# Nanobody variants against a lysine-rich helical surface

A surface crowded with lysines poses a double problem: their charged tips need water or polar partners, while their long hydrocarbon stems offer room for packing. The target, a DUF2786 domain-containing protein from Morganella, presents such a surface, with lysines set among acidic and nonpolar residues along its helices.

Target sequence: MDDREKVVEKVRKLMSLAENAGNENEAANAFSKARIFMKKYHLELSDIYSAEPSPPPPLPAEKHHRAR

Starting nanobody (VHH): EVQLVESGGGLVQPGGSLRLSCAASRFTFSNYNMYWVRQAPGKGLEWVSEIVTDGTTTKYPDSVKGRFTISRDNAKNTLYLQMNSLRPEDTAVYYCAAESPFMDPPTGPEDLEYRGQGTLVTVSS

All structures and binding outcomes here were computed, and none was measured experimentally. Residues are numbered sequentially along each chain, without an antibody numbering scheme. Each round mutated the current lead, initially the starting nanobody, and was compared with it.

## Round 1

Binder Asp104 in CDR3, which formed a salt bridge with target Lys40 and a hydrogen bond to target Tyr41, was mutated to Tyr. The calculation strongly disfavored the change. No reliable binding pose emerged, probably because a bulky neutral ring could not replace the carboxylate.

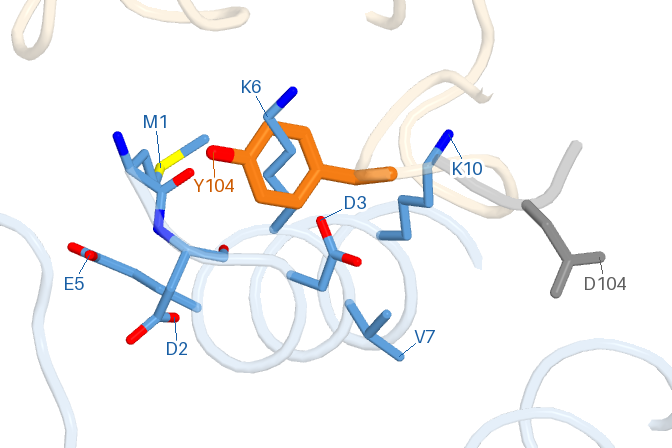
Asp104 to Tyr overlaid on the earlier pose, with the old side chain gray, the new one orange and target residues, including Asp3, Lys6 and Lys10, blue. The close-ups each come from a single predicted structure, whose polar contacts are dashed; the text goes by what most predictions agree on, which may be fewer bonds.

## Round 2

Pro105 to His altered a CDR3 residue resting against target Asp3, Lys6, Val7 and Lys10. Predicted binding diminished sharply, and the nanobody's placement became uncertain. Proline's compact ring may both fit this helical face and stiffen the loop.

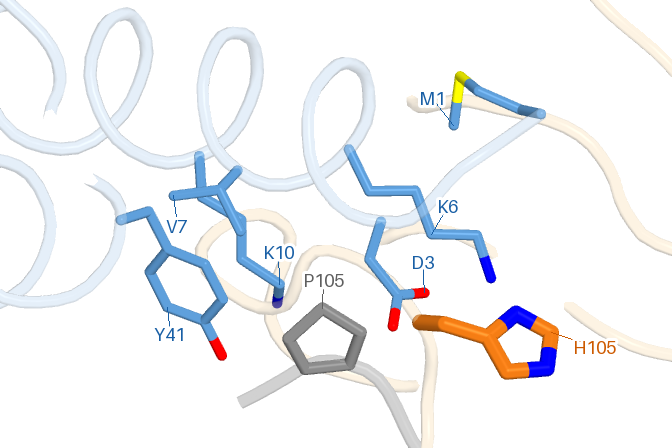
Pro105 to His on the earlier pose, near target Asp3, Lys6, Val7 and Lys10.

## Round 3

In CDR2, Asp54 to Met replaced a residue with no consistent target contact. The variant was disfavored and could not be docked with confidence. Direct contacts did not explain the loss.

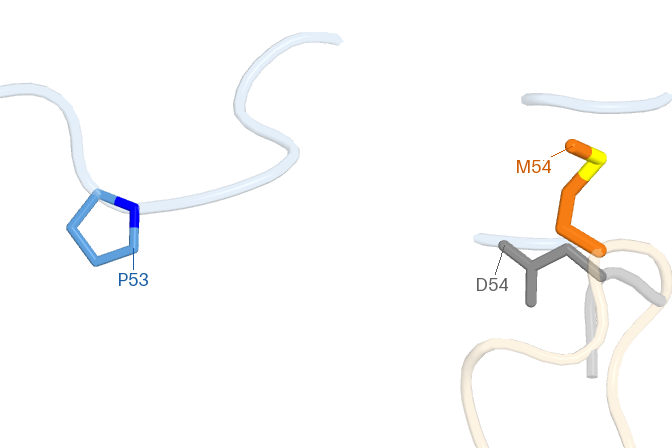
Asp54 to Met, shown with target Pro53.

## Round 4

Asn31 to Gln lengthened a CDR1 amide that only grazed target Lys13 and Leu17. The modelled interface deteriorated, leaving no dependable pose. Such light contacts offered little explanation.

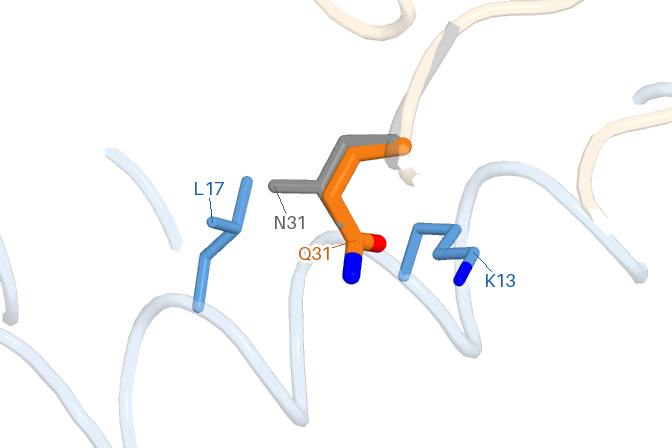
Asn31 to Gln on the earlier pose, beside target Lys13 and Leu17.

## Round 5

Binder Glu99 in CDR3 lay along target Lys10 and formed a salt bridge with it. Mutating it to Leu greatly diminished predicted binding, and the complex was poorly defined. Leucine offered hydrocarbon for packing but no charge, suggesting that the ion pair mattered.

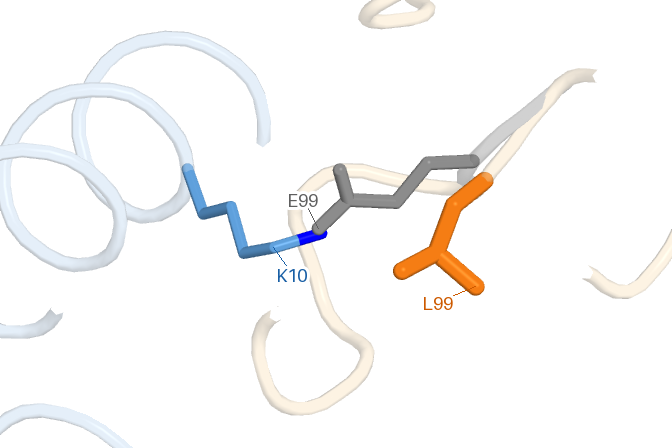
Glu99 to Leu on the earlier pose, beside target Lys10.

## Round 6

Glu50 to Ile, Asp104 to Tyr and Pro105 to Lys came together. The CDR2 glutamate had paired with target Lys6, the aspartate had engaged target Lys40 and Tyr41, and the proline had covered the first helix.

The combination was heavily disfavored, with no trustworthy pose. Removing acids while adding a lysine plausibly suited this positive surface badly, although the tyrosine alone had already caused a large loss.

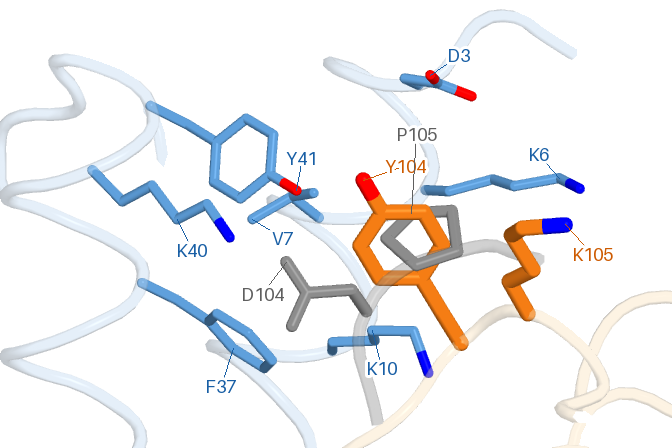
Asp104 to Tyr and Pro105 to Lys on the earlier pose, near target Lys6, Lys10, Lys40 and Tyr41.

## Round 7

Asn33 to Phe changed a CDR1 residue that lacked a steady partner on the target. The modelled interface improved, and this variant replaced the starting design as the current lead. The new ring packed against target Glu9 and Lys10, probably using the hydrocarbon stems of these charged residues as a nonpolar surface.

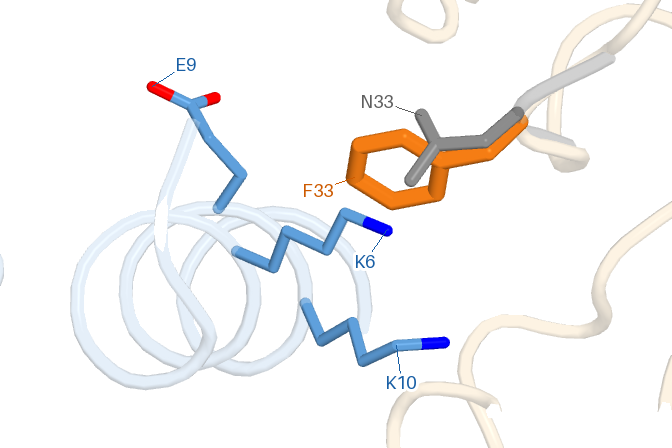
Asn33 to Phe with target Lys6, Glu9 and Lys10.

## Round 8

This round combined Ser30 to Glu in CDR1 with Glu50 to Trp and Lys59 to Phe in CDR2. The serine and lysine had brushed target Lys13 and Asp2 respectively, while the glutamate had paired with target Lys6.

Predicted binding fell steeply, and no clear pose remained. Trading a salt bridge for a bulky indole was a likely contributor, though it was not tested alone.

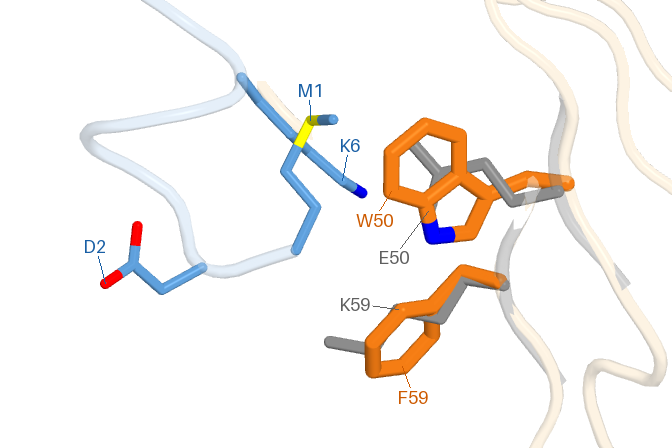
Glu50 to Trp and Lys59 to Phe on the earlier pose, near target Met1, Asp2 and Lys6.

## Round 9

Ser100 to Asp placed an acid where the CDR3 backbone hydrogen-bonded to target Lys10. The modelled interface deteriorated severely and lost its defined geometry. Aspartate may have disturbed the loop's shape or repelled neighboring binder Glu99, so extra negative charge was no guarantee of a better fit.

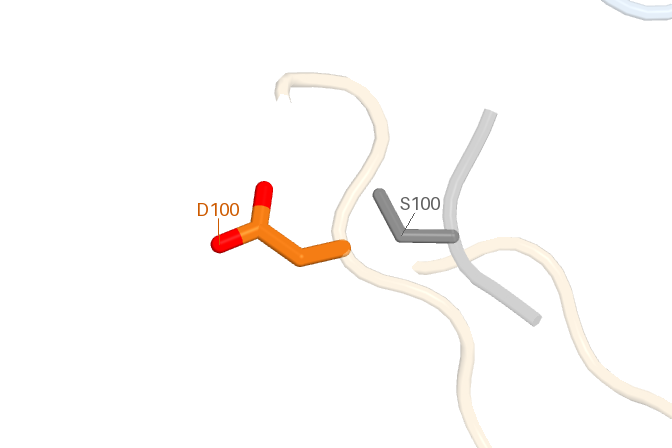
Ser100 to Asp, with no target residue close enough to draw.

## Round 10

Ser30 to Gly, Met103 to Ser and Asp104 to Glu were introduced together. In the current lead, the serine skimmed target Lys13, the methionine's backbone in CDR3 hydrogen-bonded to target Lys10, and the aspartate engaged target Lys33, Lys40 and Tyr41.

The calculation favored the set, and all three were carried forward. Binder Gly30 gained a backbone hydrogen bond to target Lys13, and Ser103 kept the one to target Lys10. Binder Glu104 held target Lys40 and Tyr41 but no longer paired with Lys33. Elsewhere in the binder, Glu50 gained packing against target Met1, Phe102 lost its backbone bond to target Lys33, and Pro105 lost contact with target Lys10.

Glycine's flexibility or glutamate's longer reach may have eased the fit, but their contributions could not be separated from the serine's.

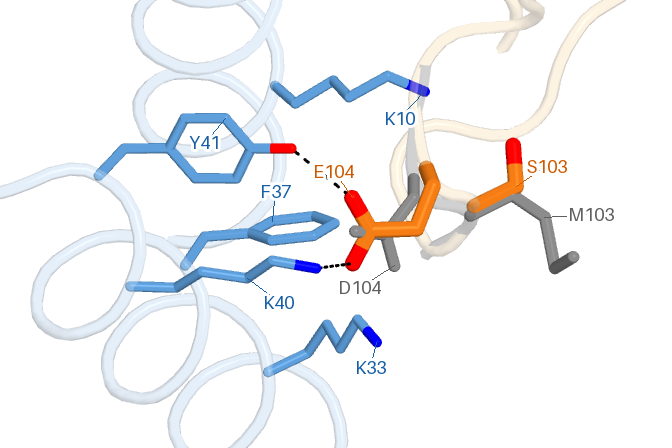
Asp104 to Glu and Met103 to Ser with target Lys10, Lys33, Phe37, Lys40 and Tyr41.

## Round 11

Asn31 to Glu, Phe33 to His and Ser100 to Glu altered, respectively, a hydrogen bond and packing with target Lys13, packing against target Glu9 and Lys10, and a backbone bond to that same Lys10.

The variant was strongly disfavored and had no convincing placement. The more polar histidine may have packed less well, and an acid at binder position 100 echoed round 9.

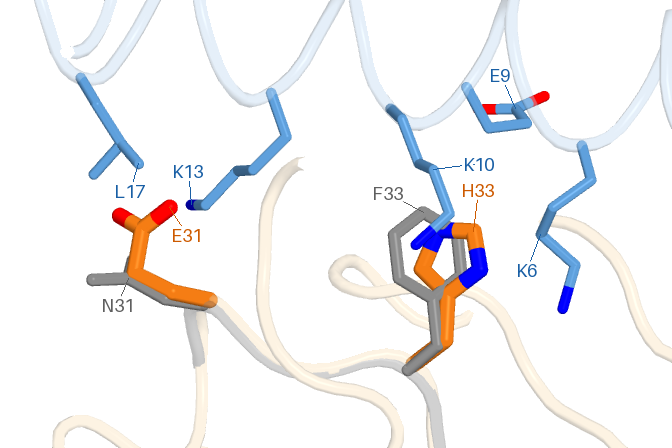
Phe33 to His and Asn31 to Glu on the earlier pose, near target Glu9, Lys10 and Lys13.

## Round 12

The mutations were Gly30 to Ala, Phe33 to Leu and Pro105 to Ala. The glycine backbone had bonded to target Lys13, the phenylalanine had covered target Glu9 and Lys10, and the proline had met target Asp3, Lys6 and Val7.

Computed binding diminished greatly, leaving the pose unresolved. All the replacements were nonpolar, which suggested that shape and backbone geometry mattered somewhere among these positions.

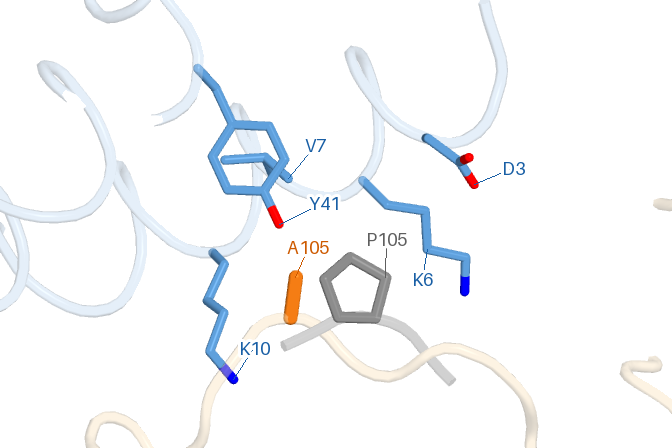
Pro105 to Ala with target Asp3, Lys6, Val7 and Lys10.

## Round 13

Tyr35 to Met in CDR1 accompanied Phe102 to Tyr and Ser103 to Asn in CDR3. The original tyrosine hydrogen-bonded to target Lys6, the phenylalanine nestled against target Leu14, Ala30 and Lys33, and the serine backbone bonded to target Lys10.

The modelled interface deteriorated badly, with no secure pose. Losing a hydrogen-bonding hydroxyl or adding one to a nonpolar patch could each have contributed.

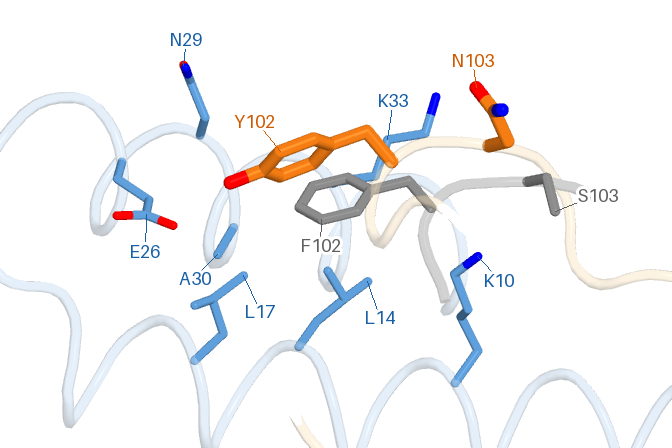
Phe102 to Tyr and Ser103 to Asn near target Lys10, Leu14, Ala30 and Lys33.

## Round 14

CDR3 received Glu99 to Asp, Pro101 to Asp and Pro105 to Tyr. By now the glutamate bridged target Lys6 and Lys10. The first proline rested on target Lys13 and Leu14, and the second on target Asp3, Lys6 and Val7.

The calculation disfavored this variant by a wide margin and could not place it reliably. A shorter acid might have fallen short of the lysines, and replacing both prolines might have loosened the loop.

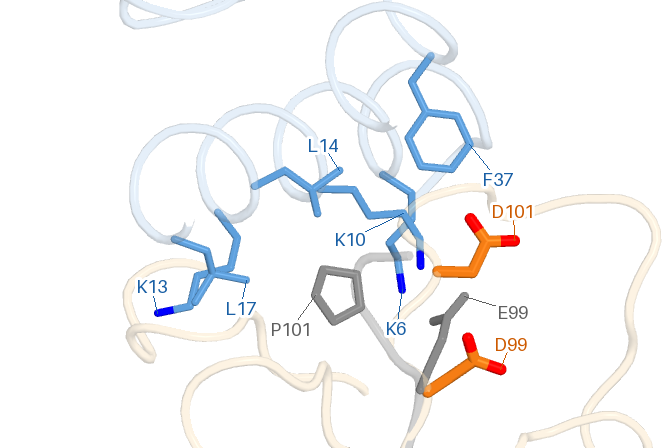
Pro101 to Asp and Glu99 to Asp on the earlier pose, near target Lys6, Lys10, Lys13 and Leu14.

## Round 15

Val52 to Asn changed a CDR2 residue that leaned on target Glu9. The mutation was predicted to boost binding and joined the current lead.

Binder Asn52 packed against target Met1, while its neighbor Thr53 gained packing and both backbone and side-chain hydrogen bonds with target Glu9. Binder Glu50 and Pro101 lost their packing on target Met1 and Lys13 respectively. The benefit was probably indirect, with removal of the valine letting a polar neighbor reach the target's carboxylate.

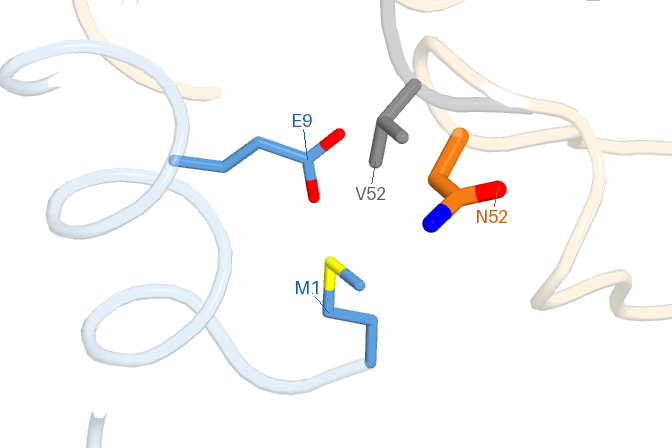
Val52 to Asn with target Met1 and Glu9.

## Round 16

Asn52 to Leu, Glu99 to His and Phe102 to Asn replaced the partners of target Met1, of target Lys6 and Lys10, and of the patch around target Leu14, respectively.

Predicted binding dropped drastically, and no credible pose was found. Giving up salt bridges and aromatic packing together was a likely cause, though no mutation was isolated.

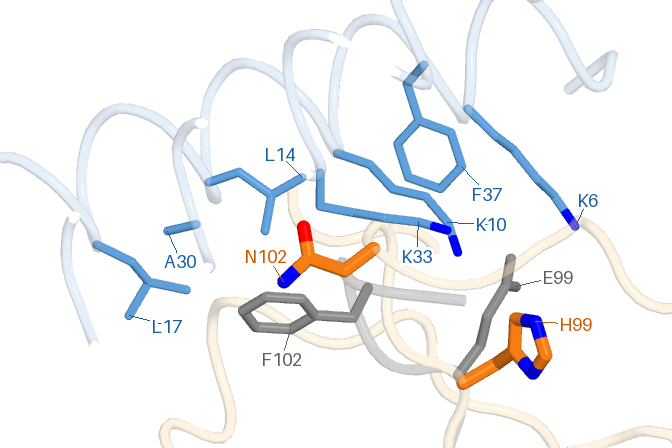
Phe102 to Asn and Glu99 to His on the earlier pose, near target Lys6, Lys10, Leu14 and Ala30.

## Round 17

Glu99 to Tyr exchanged the acid bridging target Lys6 and Lys10 for an aromatic ring. It was strongly disfavored, with the binding geometry left uncertain. As with leucine in round 5, the simplest inference was that these lysines needed a negative partner.

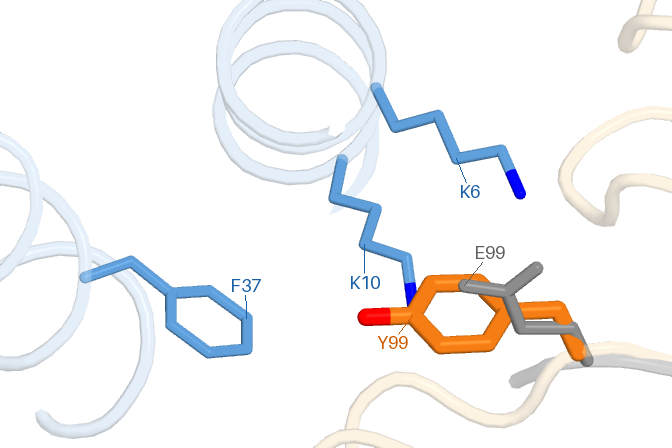
Glu99 to Tyr on the earlier pose, near target Lys6, Lys10 and Phe37.

## Round 18

Glu104 to Leu replaced a residue that packed and formed a salt bridge with target Lys40 and hydrogen-bonded to target Tyr41. The modelled interface deteriorated, so the current lead was retained.

Leucine packed against target Phe37 and Lys40 but made neither polar contact. Binder Gly30 also lost its bond to target Lys13, and binder Pro101 its contact with target Leu14. The added nonpolar packing apparently did not repay these losses.

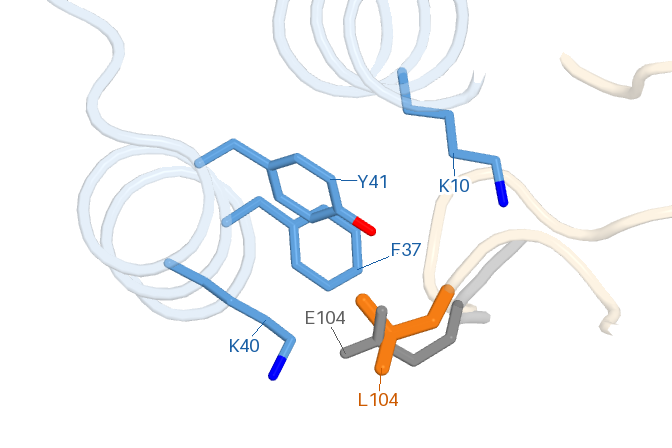
Glu104 to Leu, with the old binder overlaid on the new pose, near target Phe37, Lys40 and Tyr41.

## The best design and what the target wants

The round 15 variant ranked highest, with a confidently modelled interface and far better predicted binding than the start. It carried Ser30 to Gly, Asn33 to Phe, Val52 to Asn, Met103 to Ser and Asp104 to Glu.

Final sequence: EVQLVESGGGLVQPGGSLRLSCAASRFTFGNYFMYWVRQAPGKGLEWVSEINTDGTTTKYPDSVKGRFTISRDNAKNTLYLQMNSLRPEDTAVYYCAAESPFSEPPTGPEDLEYRGQGTLVTVSS

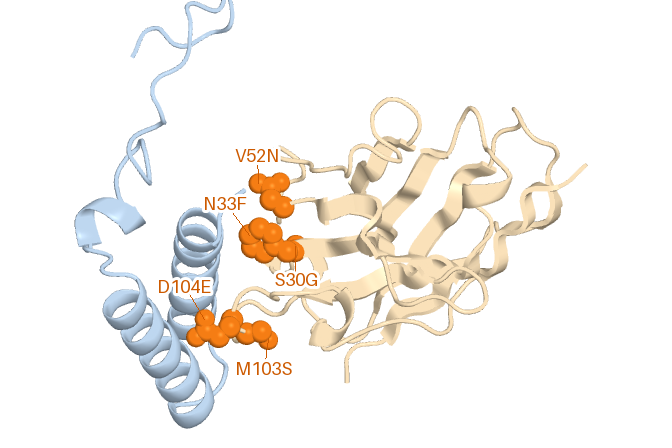
The whole final complex, with the target pale blue, the binder pale orange and side chains that differ from the start as orange spheres.

The predictions favored precisely placed acids on the binder: Glu99 between target Lys6 and Lys10, and a carboxylate at position 104 facing target Lys40 and Tyr41. Binder Glu50 and Tyr35 also engaged target Lys6, although they were only mutated in combinations.

For packing, the favored binder had Phe33 across target Met1, Lys6, Glu9 and Lys10, and Pro105 against the first helix. Its Pro101 and Phe102, never varied alone, covered the patch around target Leu14. Asn was preferred to Val at binder position 52, with neighboring Thr53 hydrogen-bonded to target Glu9. Small binder residues at 30, 100 and 103 presented their backbones to target Lys13 and Lys10.

The predictions argued against neutral replacements at binder positions 99 and 104, an acid at 100, and replacing Pro105. Even binder Asn31 and Asp54, with little or no initial contact, did not tolerate the substitutions tried. Overall, they favored a binder that meets the lysine tips with well-positioned acids and backbone groups, and covers their stems with closely fitting rings.